# Varying an antibody against a DUF5678 domain-containing protein

The target was a DUF5678 domain-containing protein from Oscillatoriales.

Target sequence: MSYNTPEDFINAADQELMRQDWKAAWKVATEGLQHFPDHAELQKYAYILAPPKVTSVNRGGHPEIRANREWLQKHRAEYRGRWVGIKNGDLLAVGNSHDEIIAQVGSVKNTGILVTKVY

Starting antibody Fv, with heavy chain (HC) and light chain (LC) each numbered sequentially: VH: EVQLVQSGAEVKKPGESLKISCKGSGYTSPFTVFGWVRQMPGKGLEWMGIILPIFSKARYSPSFQGQVTISADKSITTAYLQWSSLKASDTAMYYCARMELTFYGDPTALWGQGTLVTVSS VL: DIVMTQTPLSSPVTLGQPASISCRSSQSLVTIGGTNKLSWLQQRPGQPPRLLIYEASNRASGVPDRFSGSGAGTDFTLKISRVEAEDVGVYYCMQVYSTPRTFGGGTKVEIK

Predicted complex (target, then binder):
């Protein structure tokens, strides 16, 4: 795609969100930020749209995955904007970044620990 | 199962204002999109507009631009459809839809039960 | 606006027999990534719309496998392999490629 202004990237990102394609919206916003690194609205889009890191959750329907989703629904307001590590619906760690969670819980591969930002 | 609950039926007179609501439950992402659809008696579905609440941006179909206001609350759980001055031609069923791509499940489009608006003198 | 044209307007079908509904768009609905942004909705009598098919061919959760979607670009088809009594209603295609989203005119499926 060929875009000439910060607003072109923002409009394209909005279109992708309205298509329910947040990954495409994030890619457009980060591409825009590469061309216009100091543009405040592009910075906001790239920040807000950035995907959460999901390091050990890989299958729907698993009881542990459902328990973690329910924890997020119940506690979203309390932890919004923070990173969490949860397993089987139990909070294991809270921090300000993915790396802070990993420092607290260690490797999460094959552990069932969900590491995510709370939106 | 997650459902959208719309405000109840309304009987109004021409010239009156009205704000109807659509509230969802369950976990929502910041990428949630709400939309409003009109169905006039005996007619098909018409897309009125959508809102992207996280950025406070609404887009309207041309025939509804300037005729209604679509908004959402700060928590992005409730969307609103609003008229400043109703006309008899606004008599219709109004559906809301919540559309999101979840991180962990199938893409969804959830629909409210509808709000019947009757405008007559 | 993208115009969506549905045929037929009415599809009376004998129980257990197939039904086929066509939808044509005034422009291509395929994204650069190859995804066709076309949905199919069902509206049973007196009920709100229900999502059946998204992205032309994917069944929504809880939708029976007798419903299938196909097509690409500008031409799309919804098929019901064996119509049941609960399938009576009006079916709409809807493009989600561009704003504003637009619907086809609807196809009424009924038992004859």
């Amino acid at each position: 795609m060929s875009y000439n202004t910060p607003e072109d990237f923002i409009n394209a990102a909005d279109q992708e969100l309205m298509r329910q394609d947040w990954k495409a919206a994030w890619k457009v916003a980060t591409e825009g930020l590469q061309h216009f690194p100091d543009h405040a609205e592009l910075q906001k889009y790239a920040y807000i749209l950035a995907p959460p890191k999901v390091t050990s959750v890989n299958r729907g329907g698993h009881p542990e995955i459902r328990a973690n989703r329910e924890w997020l629904q119940k506690h979203r307001a309390e932890y919004r904007g923070r990173w969490v590590g949860i397993k089987n619906g139990d909070l294991l760690a809270v921090g300000n970044s993915h790396d802070e969670i990993i420092a607290q819980v260690g490797s999460v591969k094959n552990t069932g620990i969900l590491v995510t930002k709370v939106y | 199962e997650v459902q959208l609950v719309q405000s109840g039926a309304e009987v109004k007179k021409p010239g009156e204002s009205l704000k109807i609501s659509c509230k969802g439950s369950g976990y929502t992402s910041p990428f949630t999109v709400f939309g409003w659809v009109r169905q006039m008696p005996g007619k098909g579905l018409e897309w009125m507009g959508i809102i992207l609440p996280i950025f406070s941006k609404a887009r309207y179909s041309p025939s509804f631009q300037g005729q209604v206001t679509i908004s959402a609350d700060k928590s992005i759980t409730t969307a609103y459809l609003q008229w400043s001055s109703l006309k008899a031609s606004d008599t219709a069923m109004y559906y809301c839809a919540r559309m999101e791509l979840t991180f962990y499940g199938d893409p969804t489009a959830l629909w409210g039960q509808g709000t019947l608006v009757t405008v007559s003198s | 606006d993208i115009v969506m044209t549905q045929t037929p307007l009415s599809s009376p079908v004998t129980l257990g027999q197939p039904a086929s509904i066509s939808c044509r768009s005034s422009q291509s609905l395929v994204t650069i990534g190859g995804t066709n942004k076309l949905s199919w909705l069902q509206q049973r009598p007196g009920q709100p719309p229900r999502l059946l098919i998204y992205e032309a061919s994917n069944r929504a959760s809880g939708v029976p496998d007798r419903f299938s979607g196909s097509g690409a670009g500008t031409d799309f088809t919804l098929k019901i392999s064996r119509v049941e009594a609960e399938d009576v209603g009006v079916y709409y295609c809807m493009q989600v490629y561009s704003t504003p989203r637009t619907f086809g005119g609807g196809t009424k499926v009924e038992i004859k």

All structures and effects described here came from computational predictions, and none was measured.

## CDR-L3 and CDR-H1

The first mutant changed LC tyrosine 97 to tryptophan. In CDR-L3, the tyrosine had rested against target Arg19 and made a backbone hydrogen bond to it. Predicted binding was essentially unchanged, and the starting design was retained. Tryptophan kept the hydrogen bond but lost the packing, which suggested that this side-chain contact contributed little.

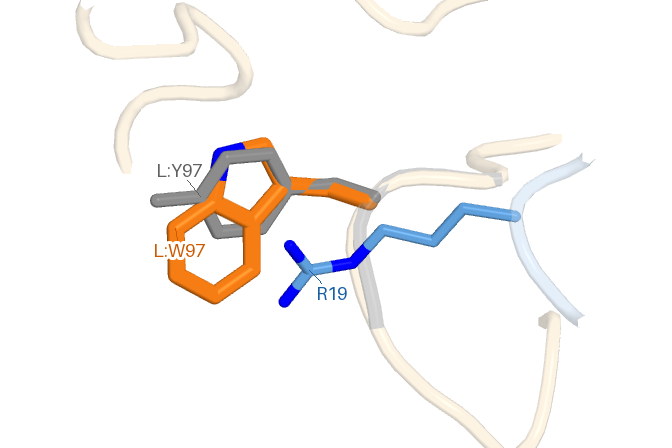
LC tyrosine 97 to tryptophan beside target Arg19, with the old side chain in gray, the new one in orange and the target in blue. Here and below, any dashes link polar atoms that lie close in one sampled model; the text goes by what most predictions agree on, which may be fewer bonds.

In CDR-H1, the next substitution was HC tyrosine 27 to threonine, where the ring had only grazed target Tyr119. This mutant was expected to bind about as well as the start and was set aside. The antibody shifted and threonine found no stable partner, so the glancing contact was probably dispensable.

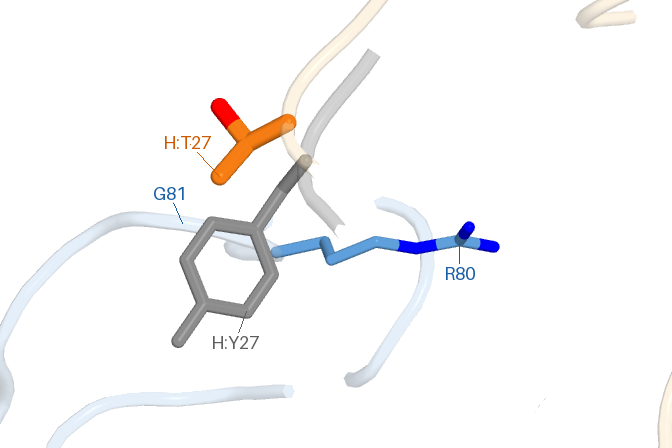
HC tyrosine 27 to threonine, shown with target Arg80 and Gly81.

## CDR-H3 and CDR-H2

Changing HC glutamate 100 to aspartate shortened a CDR-H3 side chain that lightly touched target Gln20. The substitution had no clear effect on predicted binding and was not kept. Aspartate preserved both the charge and the light touch, although the pose moved and HC Lys57 stopped packing against target Asp14.

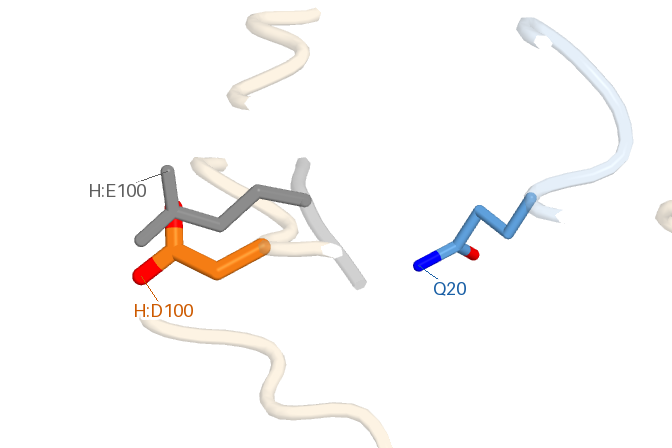
HC glutamate 100 to aspartate, next to target Gln20.

Next came HC phenylalanine 55 to aspartate, in CDR-H2. The ring had sat against target Leu17, Tyr45 and Ile48. This substitution was predicted to impair binding and was dropped. The mutant could not be placed reliably on the target, leaving its contacts unknown. A small, charged side chain probably made a poor partner for this hydrophobic patch, since burying a carboxylate strips away the water that stabilizes it.

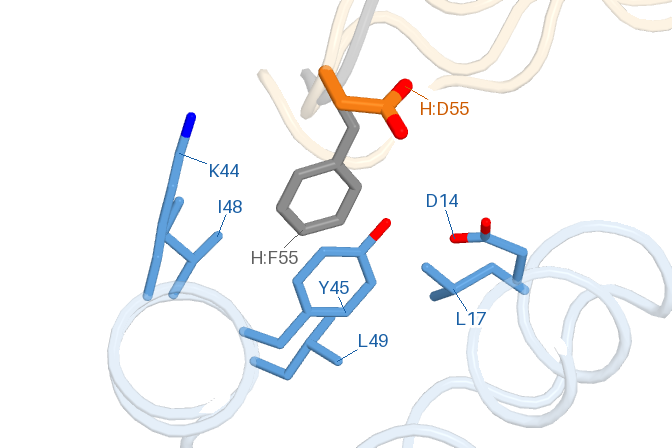
HC phenylalanine 55 to aspartate, overlaid on the earlier pose with target residues including Leu17, Tyr45 and Ile48.

Further along CDR-H2, HC arginine 59 was changed to serine. Arginine had formed a salt bridge with target Asp14 and leaned on target Met18. Binding was predicted to stay about level, so the start remained the best design so far. In a shifted pose, serine still met Met18 but made no salt bridge, implying that this charge pair was not essential.

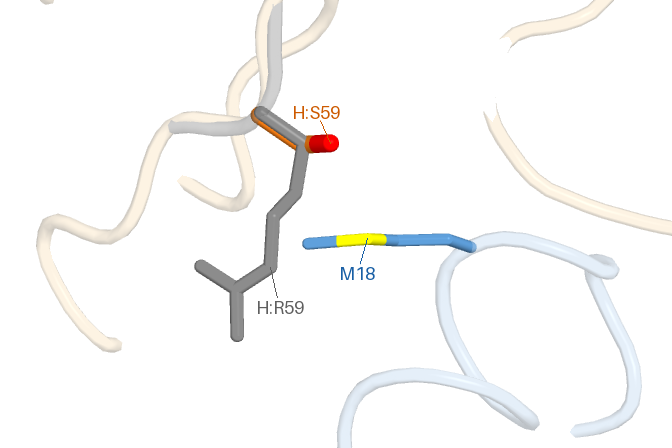
HC arginine 59 to serine, beside target Met18.

Back in CDR-H3, HC proline 107 to leucine replaced a residue with no consistent target contact. The mutant was expected to be a stronger binder and became the best design so far. The pose changed, but leucine only brushed target Gln20, too little to explain the gain. Removing proline's backbone constraint may have let the loop settle differently.

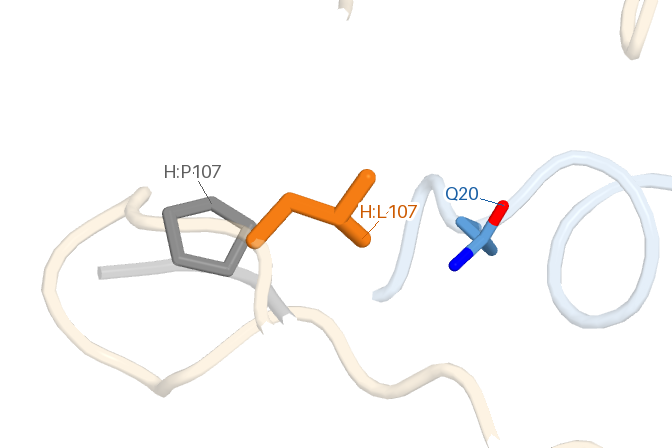
HC proline 107 to leucine, near target Gln20.

## CDR-H2 around target Met18

With HC Leu107 carried forward, another mutant changed HC arginine 59 to isoleucine, revisiting the residue that paired with target Asp14 and lay against target Met18. This was predicted to impair binding, and arginine stayed. Isoleucine retained only the Met18 contact. As the pose moved, HC Trp47 reached target Met18 and HC Leu101 reached target Trp22. Meanwhile HC Phe55 lost target Lys44, LC Thr31 lost target Arg19, and LC Arg101 lost its hydrogen bond to target Gln20.

Serine had given up the same salt bridge without a penalty, albeit in an earlier background. The branched shape of isoleucine and the accompanying rearrangement were therefore likelier causes than the missing charge alone.

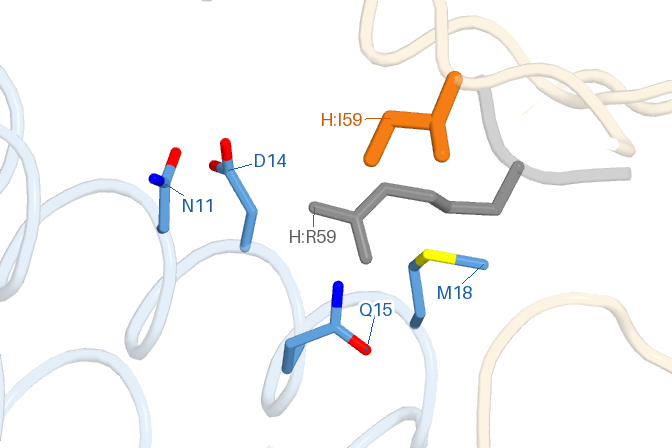
HC arginine 59 to isoleucine, with target Asn11, Asp14, Gln15 and Met18.

HC leucine 52 to phenylalanine enlarged a side chain nestled against target Asp14, Leu17 and Met18. The result was expected to be a weaker binder and was not carried forward. The ring kept Leu17 and Met18 but traded Asp14 for target Trp22. The shifted pose brought new contacts for HC Pro30, Val33 and Trp47, while separating HC Phe55 from target Lys44, HC Phe103 from target Trp22 and LC Thr31 from target Arg19. The extra bulk seemed to fit only by disturbing packing elsewhere.

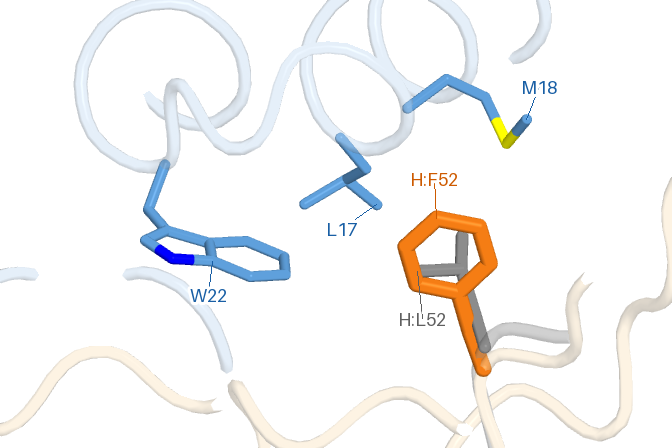
HC leucine 52 to phenylalanine, with target Leu17, Met18 and Trp22.

## CDR-H3 positions 106 and 107

The following mutant changed HC aspartate 106 to leucine, at a position with no lasting target contact. It was predicted to improve binding and took over as the best design so far. Leucine only skimmed target Gln20, but in the adjusted pose HC Phe103 gained packing against target Trp26. The benefit may have been indirect, with the loss of a charge helping the loop present that ring.

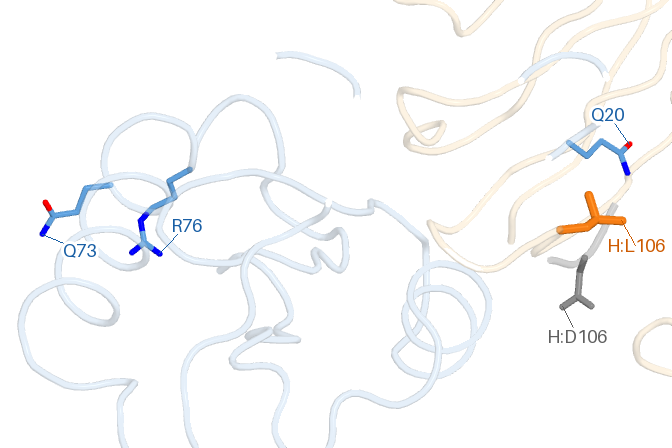
HC aspartate 106 to leucine, with target Gln20, Gln73 and Arg76.

Next door, HC leucine 107 was changed to valine. In the model used for this comparison, leucine lay against target Ala103. Valine was predicted to impair binding, so leucine was retained. The pose moved, and valine had no steady partner. Both proline and valine had now fared worse than leucine here, perhaps because they reach less far and restrict the backbone more.

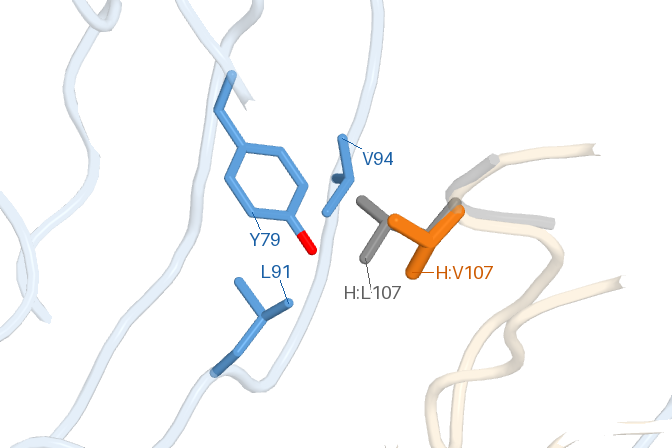
HC leucine 107 to valine, shown with target Tyr79, Leu91 and Val94.

## The hydrophobic face under CDR-H1 and CDR-H2

HC phenylalanine 31 to valine trimmed a CDR-H1 residue that touched target Trp22, Ile48 and Leu49. Expected to be a stronger binder, this mutant became the best design so far, with both CDR-H3 substitutions still in place. Valine held on to Trp22 and Leu49 and released Ile48 as the pose shifted. A compact hydrophobic group may have let the surrounding loops sit more comfortably, though the contacts alone did not establish why.

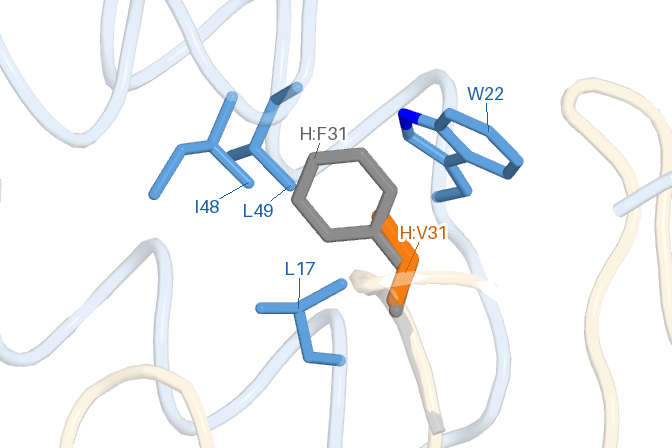
HC phenylalanine 31 to valine, among target Leu17, Trp22, Ile48 and Leu49.

HC leucine 52 to asparagine put a polar group of similar size where leucine met target Asp14, Leu17 and Met18. It was predicted to impair binding severely and was discarded. Asparagine made only faint contact with Leu17 and Met18. HC Phe55 also lost target Lys44, and HC Lys57 lost both its salt bridge to target Asp14 and its hydrogen bond to target Tyr45. Together with the phenylalanine result, this suggested that position 52 needed both nonpolar chemistry and moderate size to keep its neighbors seated.

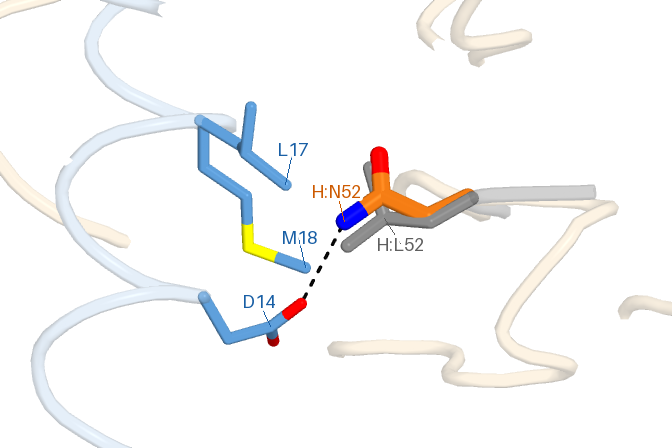
HC leucine 52 to asparagine, facing target Asp14, Leu17 and Met18.

## CDR-L1 and CDR-H3 beside the target's arginines

In CDR-L1, LC threonine 31 to tyrosine altered a residue resting on target Arg19. Predicted binding hardly moved, and threonine stayed. Tyrosine kept that contact and added a hydrogen bond to target Glu16. In the shifted pose, however, LC Lys37 lost its hydrogen bond to the Arg19 backbone and LC Tyr97 stopped packing against Arg19. The gain and losses may have cancelled.

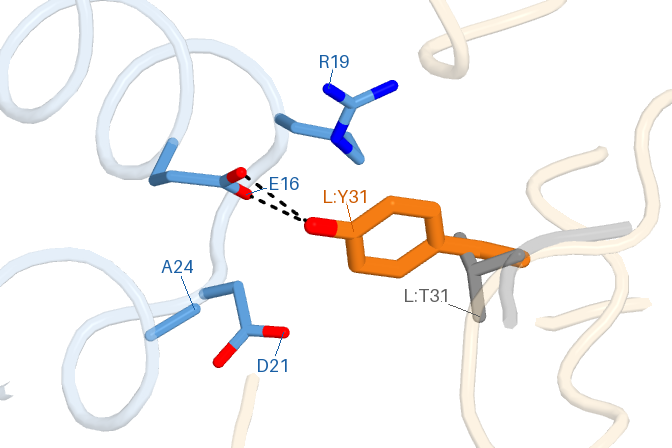
LC threonine 31 to tyrosine, with target Glu16, Arg19, Asp21 and Ala24.

HC tyrosine 104 to aspartate replaced a CDR-H3 ring that lay against target Arg69. The mutant was expected to be a comparable binder and was not adopted. Despite its opposite charge, aspartate formed no stable contact with Arg69 or any other target residue. The pose shifted, bringing HC Pro30 onto target Trp22 and HC Val31 onto target Leu17 and Gln20. That possibly offset the loss of HC Phe55 packing with target Lys44, the HC Arg59 salt bridge to target Asp14, and a backbone hydrogen bond between HC Phe103 and target Lys23.

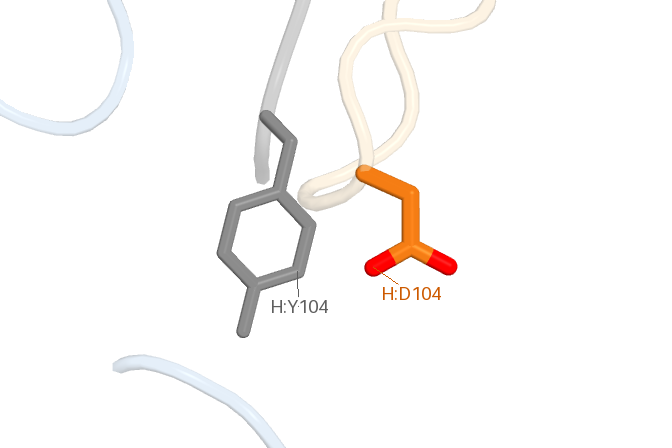
HC tyrosine 104 to aspartate, with no target residue near enough to be drawn.

## The whole interface

The best design overall combined three HC substitutions: phenylalanine 31 to valine, aspartate 106 to leucine and proline 107 to leucine. It was expected to be a far stronger binder than the start, and its interface was modelled with confidence.

Final sequence: VH: EVQLVQSGAEVKKPGESLKISCKGSGYTSPVTVFGWVRQMPGKGLEWMGIILPIFSKARYSPSFQGQVTISADKSITTAYLQWSSLKASDTAMYYCARMELTFYGLLTALWGQGTLVTVSS VL: DIVMTQTPLSSPVTLGQPASISCRSSQSLVTIGGTNKLSWLQQRPGQPPRLLIYEASNRASGVPDRFSGSGAGTDFTLKISRVEAEDVGVYYCMQVYSTPRTFGGGTKVEIK

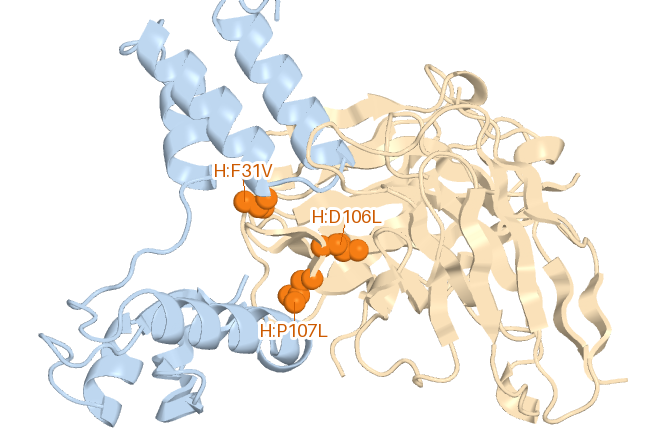
The final complex, with the target in pale blue, the antibody in pale orange and the side chains that differ from the start as orange spheres.

Against this target, the predictions favored well-fitted hydrophobic side chains. HC Leu52 covered target Leu17 and Met18, while the HC Phe55 ring lay across target Leu17, Tyr45, Ile48 and Leu49. HC Val31, Leu101 and Phe103 gathered around target Trp22. Polar contacts accompanied this packing: HC Lys57 paired with target Asp14 and Glu41, and LC Lys37, Tyr97 and Arg101 hydrogen-bonded along target Met18 to Gln20. Several of these positions were never varied, so their importance rested on the modelled contacts alone.

The favored choices were a medium-sized aliphatic residue at HC 52, a hydrophobic ring at HC 55, a compact nonpolar residue at HC 31, and leucines at HC 106 and 107, even though neither leucine was a main contact in the final model. HC 27, 100 and 104 and LC 31 and 97 each tolerated the alternative tried, and HC 59 accepted serine. The predictions argued against polarity or extra bulk at HC 52, negative charge at HC 55, isoleucine at HC 59, and proline or valine at HC 107.